# Side-chain edits in a nanobody modelled against a PqqD family protein

The target was a PqqD family protein from Eubacteriales, possibly a single domain of it: MKIKEGYVLRQVASHWVVLPVGSSCADFNGMLSLNDSGVLLFKALEKGSDRDALADILTAEYDVEREQALADVDEFLDVLVKAGCIAE

The starting binder was a nanobody (VHH), numbered here sequentially along its chain: QVQLQESGGGSVQPGGSLTLSCAASGYTSSIKVTGWFRQAPGKENEGVAAIRIRFGFTTYADSVKGRFTISRDNAKDTVYLRMNSLKPEDTAIYYCASTTTTSGLDDDADYWGQGTQVTVSS

Backbone model:
């Protein structure tokens, strides 16, 4: 799984947002804001990743059990898939 | 149990700004989504903005995109709604609401505040 071309992270004041650029601007409905943990997962997806690798990132960086980390990853990916940001 | 307390309402002129606060207390670790609804006189309850706590995802009603910003202070269990470029149409009672599921925030939210009045009049 990988972030589609045409979406970038930008810092706006104290927040990170996902912005469409180029041809994606017409199709993307709004901005997605992310906190620090969301930015970690987004950056991994920019390079390409999978569910297990994303969960490993969460368990390495946060005090979270792997079952909860997998559930959190599923929520994260579901939001991005529904927003149209994910390429196969 | 979770209690939600709104503050920051008031009266402003068109084009003005206000920031609402929603302080959560009690078993706040159960909260997955927090957001704001509003109800104008004679109107149905309308979703305004929501923030998903785990990763900070935000959503906005089309009528407020670009003018309102929802944010959260994790250390204080407090969610803010910064409202800029206010219009008379934004006049309403604003309610903080939260839910313990990740399915999103709707009229079926688990916890509700008492409401704070926002009035925008020329």
């Amino acid at each position: 799984m990988k972030i589609k071309e045409g979406y970038v992270l930008r810092q706006v004041a104290s927040h990170w947002v996902v912005l469409p650029v180029g041809s994606s601007c017409a199709d993307f409905n709004g901005m997605l804001s992310l906190n620090d943990s969301g930015v970690l997962l987004f950056k991994a997806l920019e390079k390409g990743s999978d569910r297990d690798a994303l969960a490993d990132i969460l368990t390495a960086e946060y005090d979270v059990e792997r079952e909860q980390a997998l559930a959190d990853v599923d929520e994260f990916l579901d939001v991005l898939v529904k927003a149209g940001c994910i390429a196969e | 149990q979770v209690q939600l307390q709104e503050s920051g309402g008031g009266s402003v002129q068109p084009g003005g700004s206000l920031t609402l606060s929603c302080a959560a207390s009690g078993y706040t670790s159960s909260i997955k989504v927090t957001g704001w609804f509003r109800q104008a006189p004679g109107k149905e309850n309308e979703g305004v903005a929501a923030i998903r706590i785990r990763f900070g995802f935000t959503t906005y009603a089309d009528s407020v995109k670009g003018r309102f910003t929802i944010s959260r202070d994790n250390a204080k269990d407090t969610v803010y709604l910064r409202m800029n470029s206010l219009k008379p149409e934004d006049t309403a009672i604003y309610y903080c609401a939260s839910t313990t599921t990740t399915s999103g925030l709707d009229d079926d939210a688990d916890y509700w505040g008492q409401g704070t009045q926002v009035t925008v009049s020329s």

The target site combined a loop, including L32 to N35, with helical residues. Among these were the hydrophobic L41, L58, F76, V79 and L80 and the acidic D72 and E75. The starting binder approached mainly through CDR2, with R52 and R54 paired to the acids, F55 and F57 against the hydrophobic residues, and T58 beside the loop.

All structures and binding effects were computed rather than measured, and may be mistaken. Each variant was compared with the baseline, the best design up to that point.

## R54D and T58Y

The predicted effect of R54D and T58Y on binding was strongly detrimental, and no reliable complex was obtained. Binder R54 had formed a salt bridge with target D72 and hydrogen bonds with N35 and S37, while binder T58 had hydrogen-bonded to target S33. Aspartate would put a negative charge beside D72, and tyrosine might crowd the loop. The two effects could not be separated.

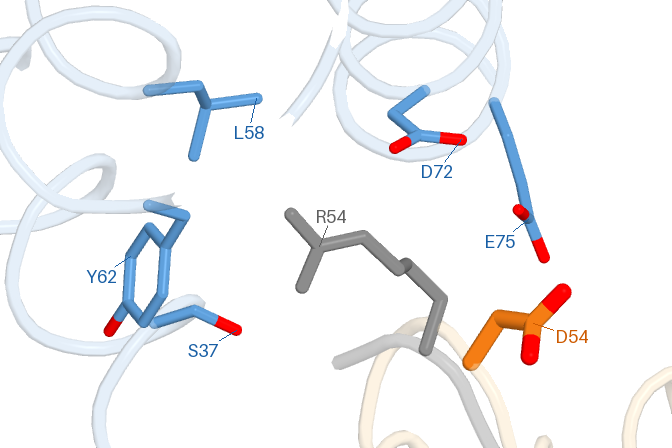
R54D laid onto the baseline pose near target S37, D72 and E75, with the old side chain gray, the new one orange and target residues blue. Only one of the repeated predictions is pictured each time, with dashes for its possible hydrogen bonds; the text follows the consensus of the predictions, so the two can differ.

## K32R

With K32R, in CDR1, the binder was predicted to bind better. The lysine had made no persistent contact, whereas arginine formed a salt bridge with target D72. Its broad guanidinium group probably reached the carboxylate more readily, outweighing the loss of the hydrogen bond from binder T58 to target S33. This variant became the baseline.

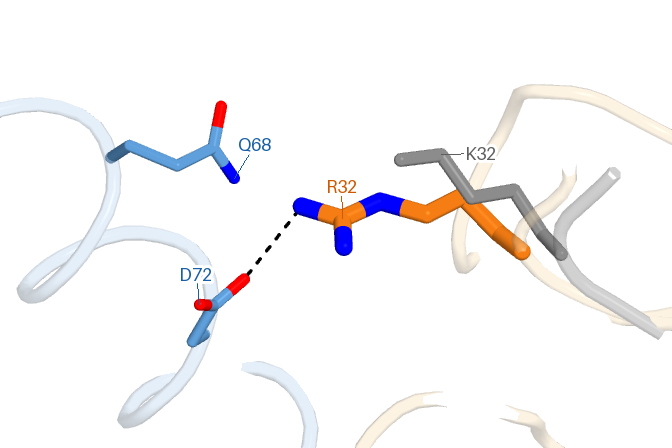
K32R with target Q68 and D72.

## R54E, G56Y and F57L

The binder carrying R54E, G56Y and F57L fell far below the baseline in predicted binding and could not be placed with confidence. Glutamate again reversed the charge facing target D72. Binder G56 had lain close to the target loop, where tyrosine might not fit, and leucine offered less surface than F57 for target L34, F76, V79 and L80. Any of these could have contributed.

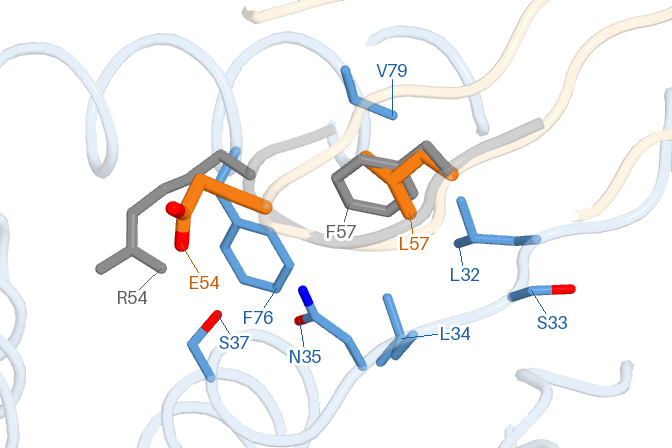
R54E and F57L with target L32 to N35, S37, F76 and V79.

## F57M, T100R and T102Q

Combining F57M with the CDR3 edits T100R and T102Q had a detrimental effect on predicted binding. Methionine still packed against target L34, F76 and V79, but lost L80 and the backbone hydrogen bond to S33. The backbone bond between binder I53 and target N35 also disappeared. Binder Q102 added a hydrogen bond to target D72, and position 100 made no lasting contact with either side chain. The weaker hold on the loop may have outweighed the gain.

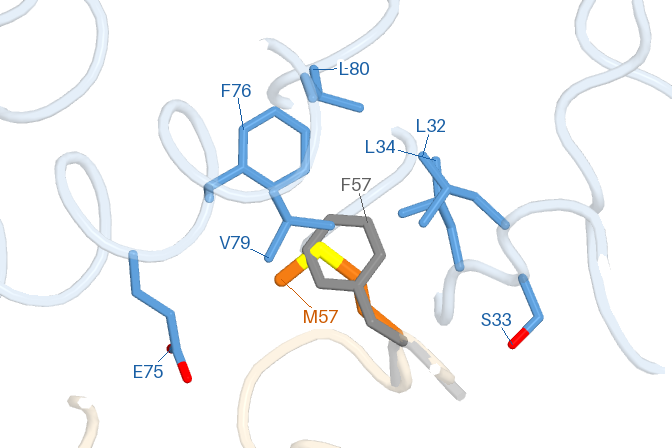
F57M with target L32, L34, F76, V79 and L80.

## R52Y and T102Q

When R52Y and T102Q were made together, the binder was expected to bind worse. Tyrosine lay against target E75 and V79 but could not reproduce the arginine's salt bridge to E75, a plausible cost. Binder Q102 packed against target A71 as well as E75, without hydrogen bonding. Binder T58 regained its bond to target S33, while binder I53 lost its bond to N35.

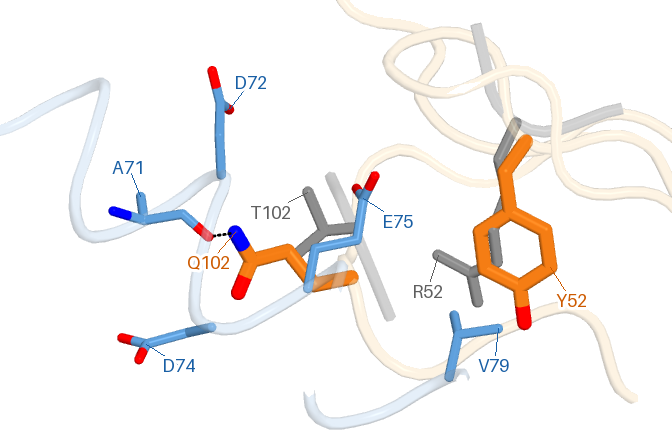
R52Y and T102Q with target A71, D72, E75 and V79.

## R54N, G56Y and F57H

The variant with R54N, G56Y and F57H greatly underperformed the baseline in predicted binding, yielding no dependable pose. Asparagine removed the charge that had paired with target D72, tyrosine added bulk beside the loop, and histidine brought a polar ring to a hydrophobic patch. No single edit could be held responsible.

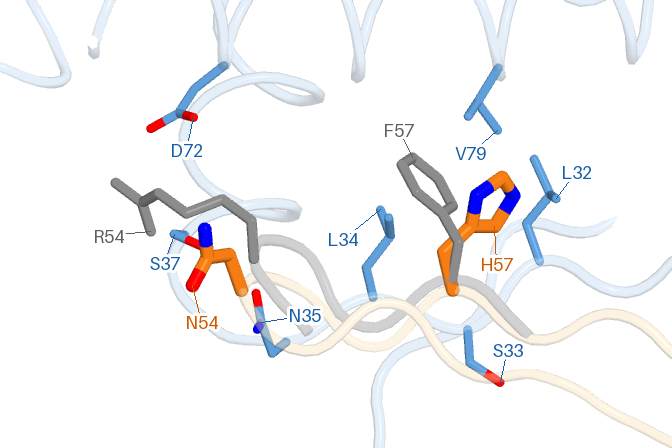
R54N and F57H laid onto the baseline pose near target L34, N35, D72 and V79.

## R52H

The computed effect of R52H was severely detrimental, leaving the binding mode unresolved. Arginine had both paired with target E75 and packed against V79. Histidine is shorter and mostly uncharged, so it may have supplied neither the salt bridge nor the packing that tyrosine had retained.

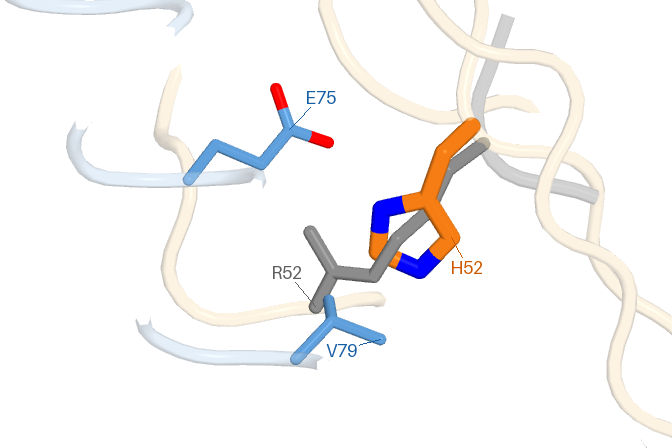
R52H with target E75 and V79.

## F55Q

With F55Q, the binder was predicted to bind far worse, and no credible pose emerged. Binder F55 had occupied a pocket formed by target S37, G38, L41, L58, D72 and F76, with its backbone hydrogen-bonded to N35. A flexible, polar amide was probably a poor substitute for the ring in this largely nonpolar space.

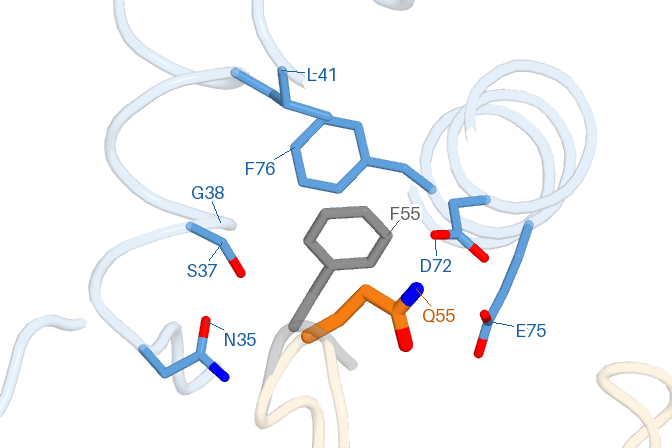
F55Q laid onto the baseline pose among target S37, G38, L41 and F76.

## R52Y

The binder carrying R52Y alone underperformed the baseline in predicted binding. As before, tyrosine packed against target E75 and V79, while the salt bridge and the bond from binder I53 to target N35 were lost. In this background, packing apparently did not compensate for those polar contacts.

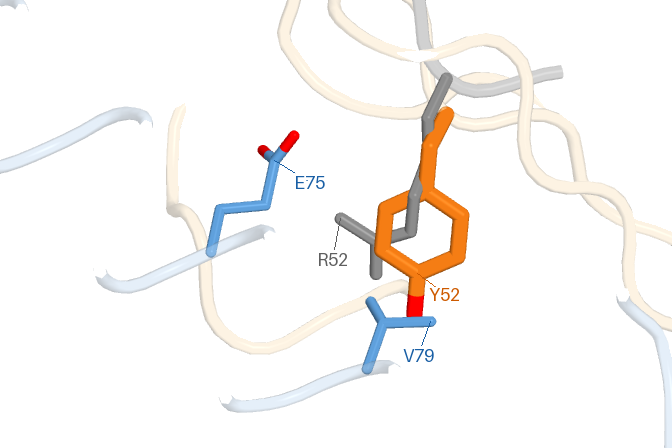
R52Y with target E75 and V79.

## F55Y, F57L and T58V

The joint effect of F55Y, F57L and T58V on modelled binding was strongly detrimental, and the binder found no well-defined position. Tyrosine would introduce a hydroxyl into the pocket near target L41 and L58, and leucine would cover less of the neighbouring hydrophobic patch. Valine removed the hydroxyl of binder T58, which only grazed target M31 and S33 in this baseline. Their individual costs remained unknown.

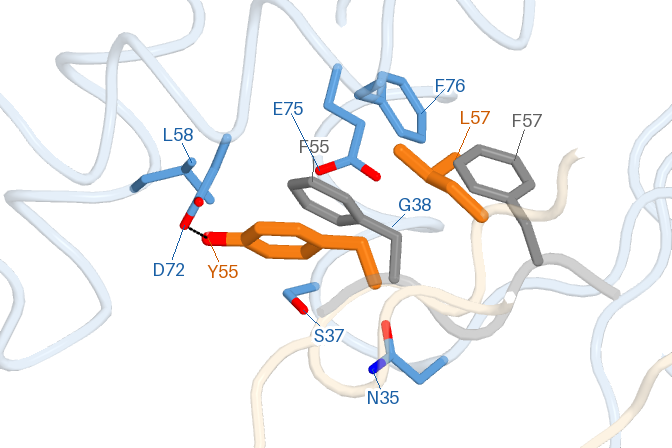
F55Y and F57L with target S37, G38, L58 and F76.

## R52Y and F57M

When R52Y was paired with F57M, the binder was predicted to bind better. Binder Y52 again traded the salt bridge for packing on target E75 and V79, and binder I53 lost its bond to N35. Binder M57 gave up target L80 and the backbone bond to S33, but packed against L32 alongside L34, F76 and V79. Binder T58 now hydrogen-bonded to the backbone of target M31 and S33, and to the S33 side chain.

Flexible methionine may have allowed CDR2 to settle differently against the loop. Each edit had previously appeared only in variants with poorer predictions, suggesting that their value depended on context. Both were carried into the new baseline.

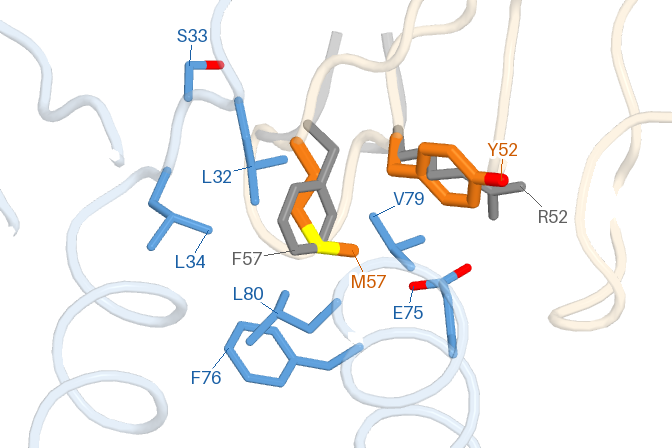
R52Y and F57M with target L32, L34, E75, F76 and V79.

## S29G and T102Q

The binder carrying S29G and T102Q roughly matched the baseline in predicted binding, and was not kept. Binder position 29, in CDR1, had no stable contact before or after. Glutamine at 102 preserved the threonine's packing on target A71 and E75 and added hydrogen bonds to Q68 and D72. Those bonds brought no evident net gain, which the contacts did not explain.

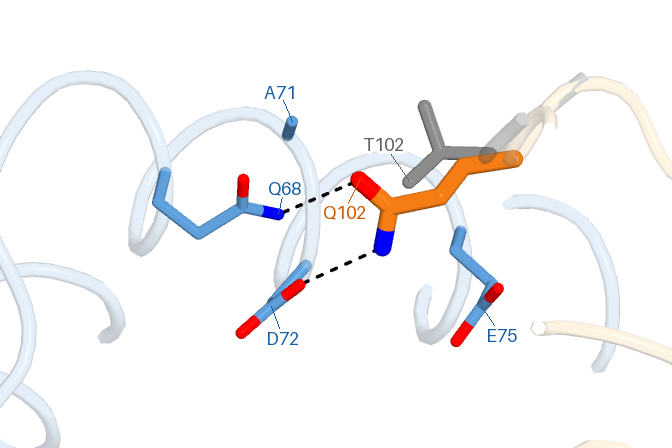
T102Q with target Q68, A71, D72 and E75.

## T34M, Y52R and M57F

The predicted effect of T34M with the reversions Y52R and M57F was detrimental. Binder position 34 made no steady contact in either form. Binder R52 recovered its salt bridge with target E75, and F57 recovered L80 and the backbone bond to S33. However, binder T58 lost its bonds to the target backbone, and framework Y60 lost its packing on target G30. This suggested that the loop contacts mattered more than those restored, although T34M could also have contributed.

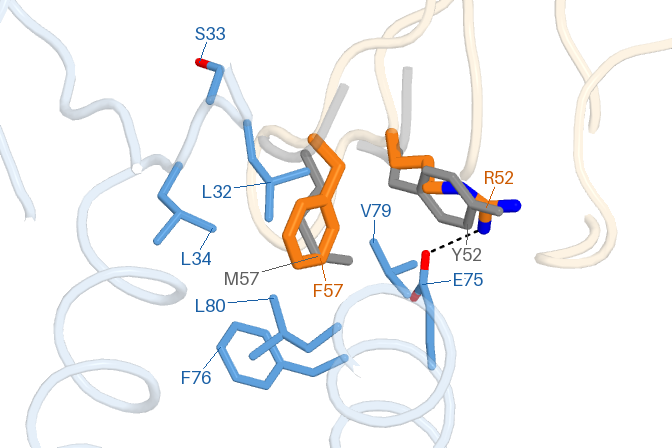
Y52R and M57F with target S33, E75, F76, V79 and L80.

## R54N and G56N

With R54N and G56N, the binder was expected to bind much worse. Binder N54 hydrogen-bonded to target D72 and E75, but the salt bridge and the bonds to N35 and S37 were gone. Binder N56 only brushed the loop, losing the glycine's backbone bond to target S33. Binder T58 and Y60 exchanged their earlier loop contacts for new backbone pairing with target S33 and M31. CDR2 had probably shifted, and neutral hydrogen bonds seemed unable to replace the contacts lost.

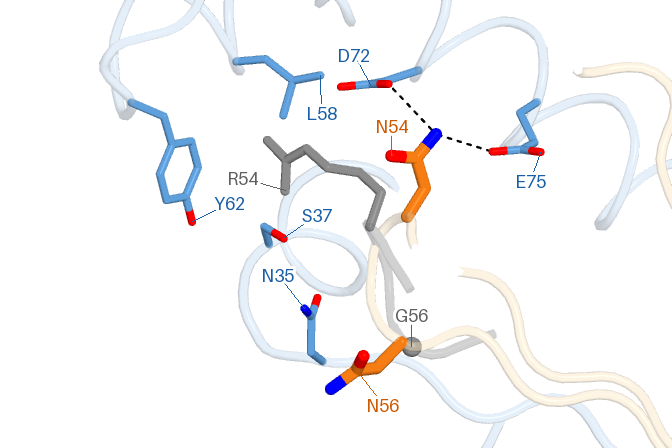
R54N and G56N with target N35, S37, D72 and E75.

## R32N

The binder carrying R32N trailed the baseline by a wide margin in predicted binding. Binder R32 had by now formed salt bridges with both target D72 and E75, whereas asparagine only hydrogen-bonded to E75. Together with the lysine result, this suggested that the position needed arginine's geometry as well as a positive charge.

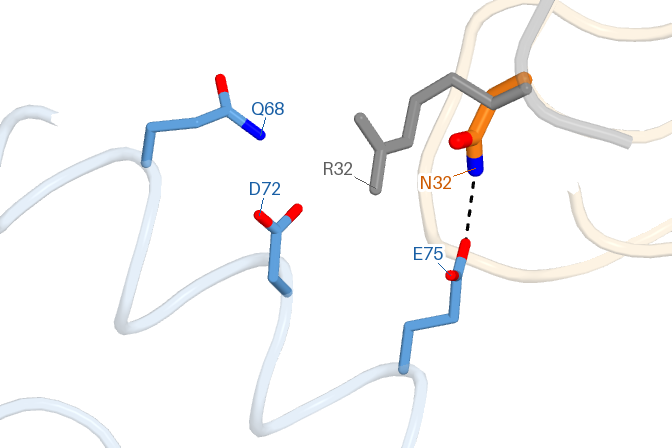
R32N with target Q68, D72 and E75.

## V33I, T100R and T102Q

The combined effect of V33I, T100R and T102Q on predicted binding was favorable. Binder Q102 again added hydrogen bonds to target Q68 and D72, although binder R32 lost its salt bridge to E75. Binder I33, like the valine, scarcely met target E75, and R100 had no consistent contact. Because T102Q had given no gain alongside S29G, the contacts did not fully explain this result. Isoleucine might have supported the binder's loops, or arginine might have attracted the acidic surface from a distance. All three edits entered the baseline.

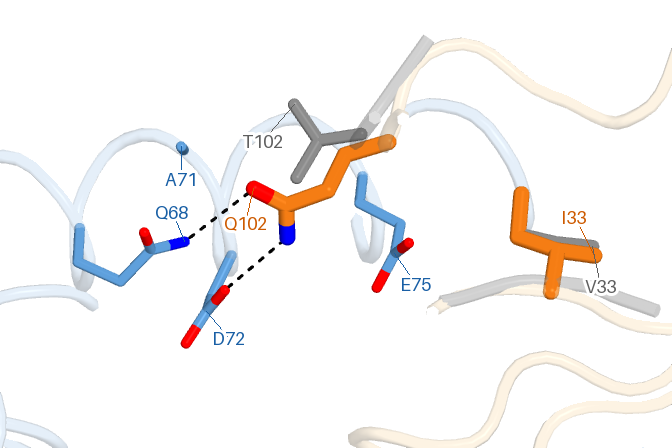
V33I and T102Q with target Q68, A71, D72 and E75.

## F55L

When F55L was made, the binder was predicted to bind far worse. Leucine kept the backbone bond to target N35 and much of the packing, but no longer reached L41 or L58. Binder R54 lost its hydrogen bonds to target S37, and Q102 its bond to Q68. New contacts from binder R32 to target E75 and from R54 to Q68 did not compensate. Hydrophobicity alone thus seemed insufficient without the reach of the phenyl ring.

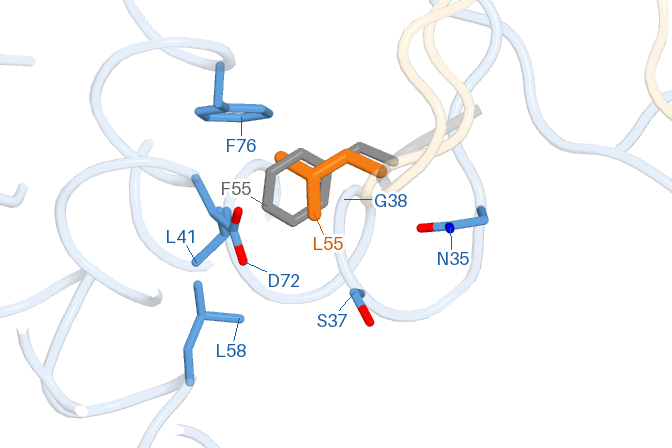
F55L with target S37, G38, L41, L58 and F76.

## The resulting design and what the target favors

The best design carried K32R, V33I, R52Y, F57M, T100R and T102Q. It had a confidently modelled interface and was predicted to bind far better than the starting nanobody.

Its sequence was: QVQLQESGGGSVQPGGSLTLSCAASGYTSSIRITGWFRQAPGKENEGVAAIYIRFGMTTYADSVKGRFTISRDNAKDTVYLRMNSLKPEDTAIYYCASTRTQSGLDDDADYWGQGTQVTVSS

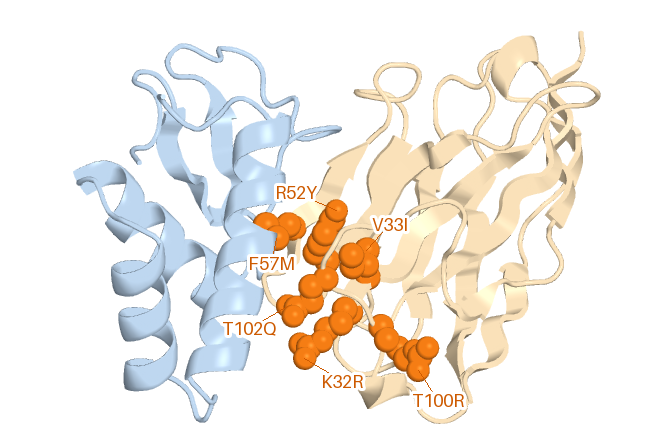
The whole final complex, with the target pale blue, the binder pale orange and the side chains that differ from the start as orange spheres.

The predictions favored an interface built on CDR2, with phenylalanine at binder position 55 reaching target L41 and L58. They also favored arginines at binder positions 32 and 54, facing the acidic patch around target D72. The evidence was direct for 32, whereas 54 was only ever edited with other positions.

Along the target loop, the preferred arrangement kept a small glycine at binder 56 and a hydrogen-bonding threonine at 58, though neither was tested alone. Tyrosine at 52 was favored when paired with methionine at 57, together covering target E75, V79 and the adjoining hydrophobic patch. Glutamine at 102 could reach target Q68 and D72, but accompanied a predicted gain only with V33I and T100R.

The models argued against smaller or polar residues at binder 55, histidine at 52, and asparagine at 32. Less directly, they disfavored acidic or neutral replacements at 54 and added bulk at 56.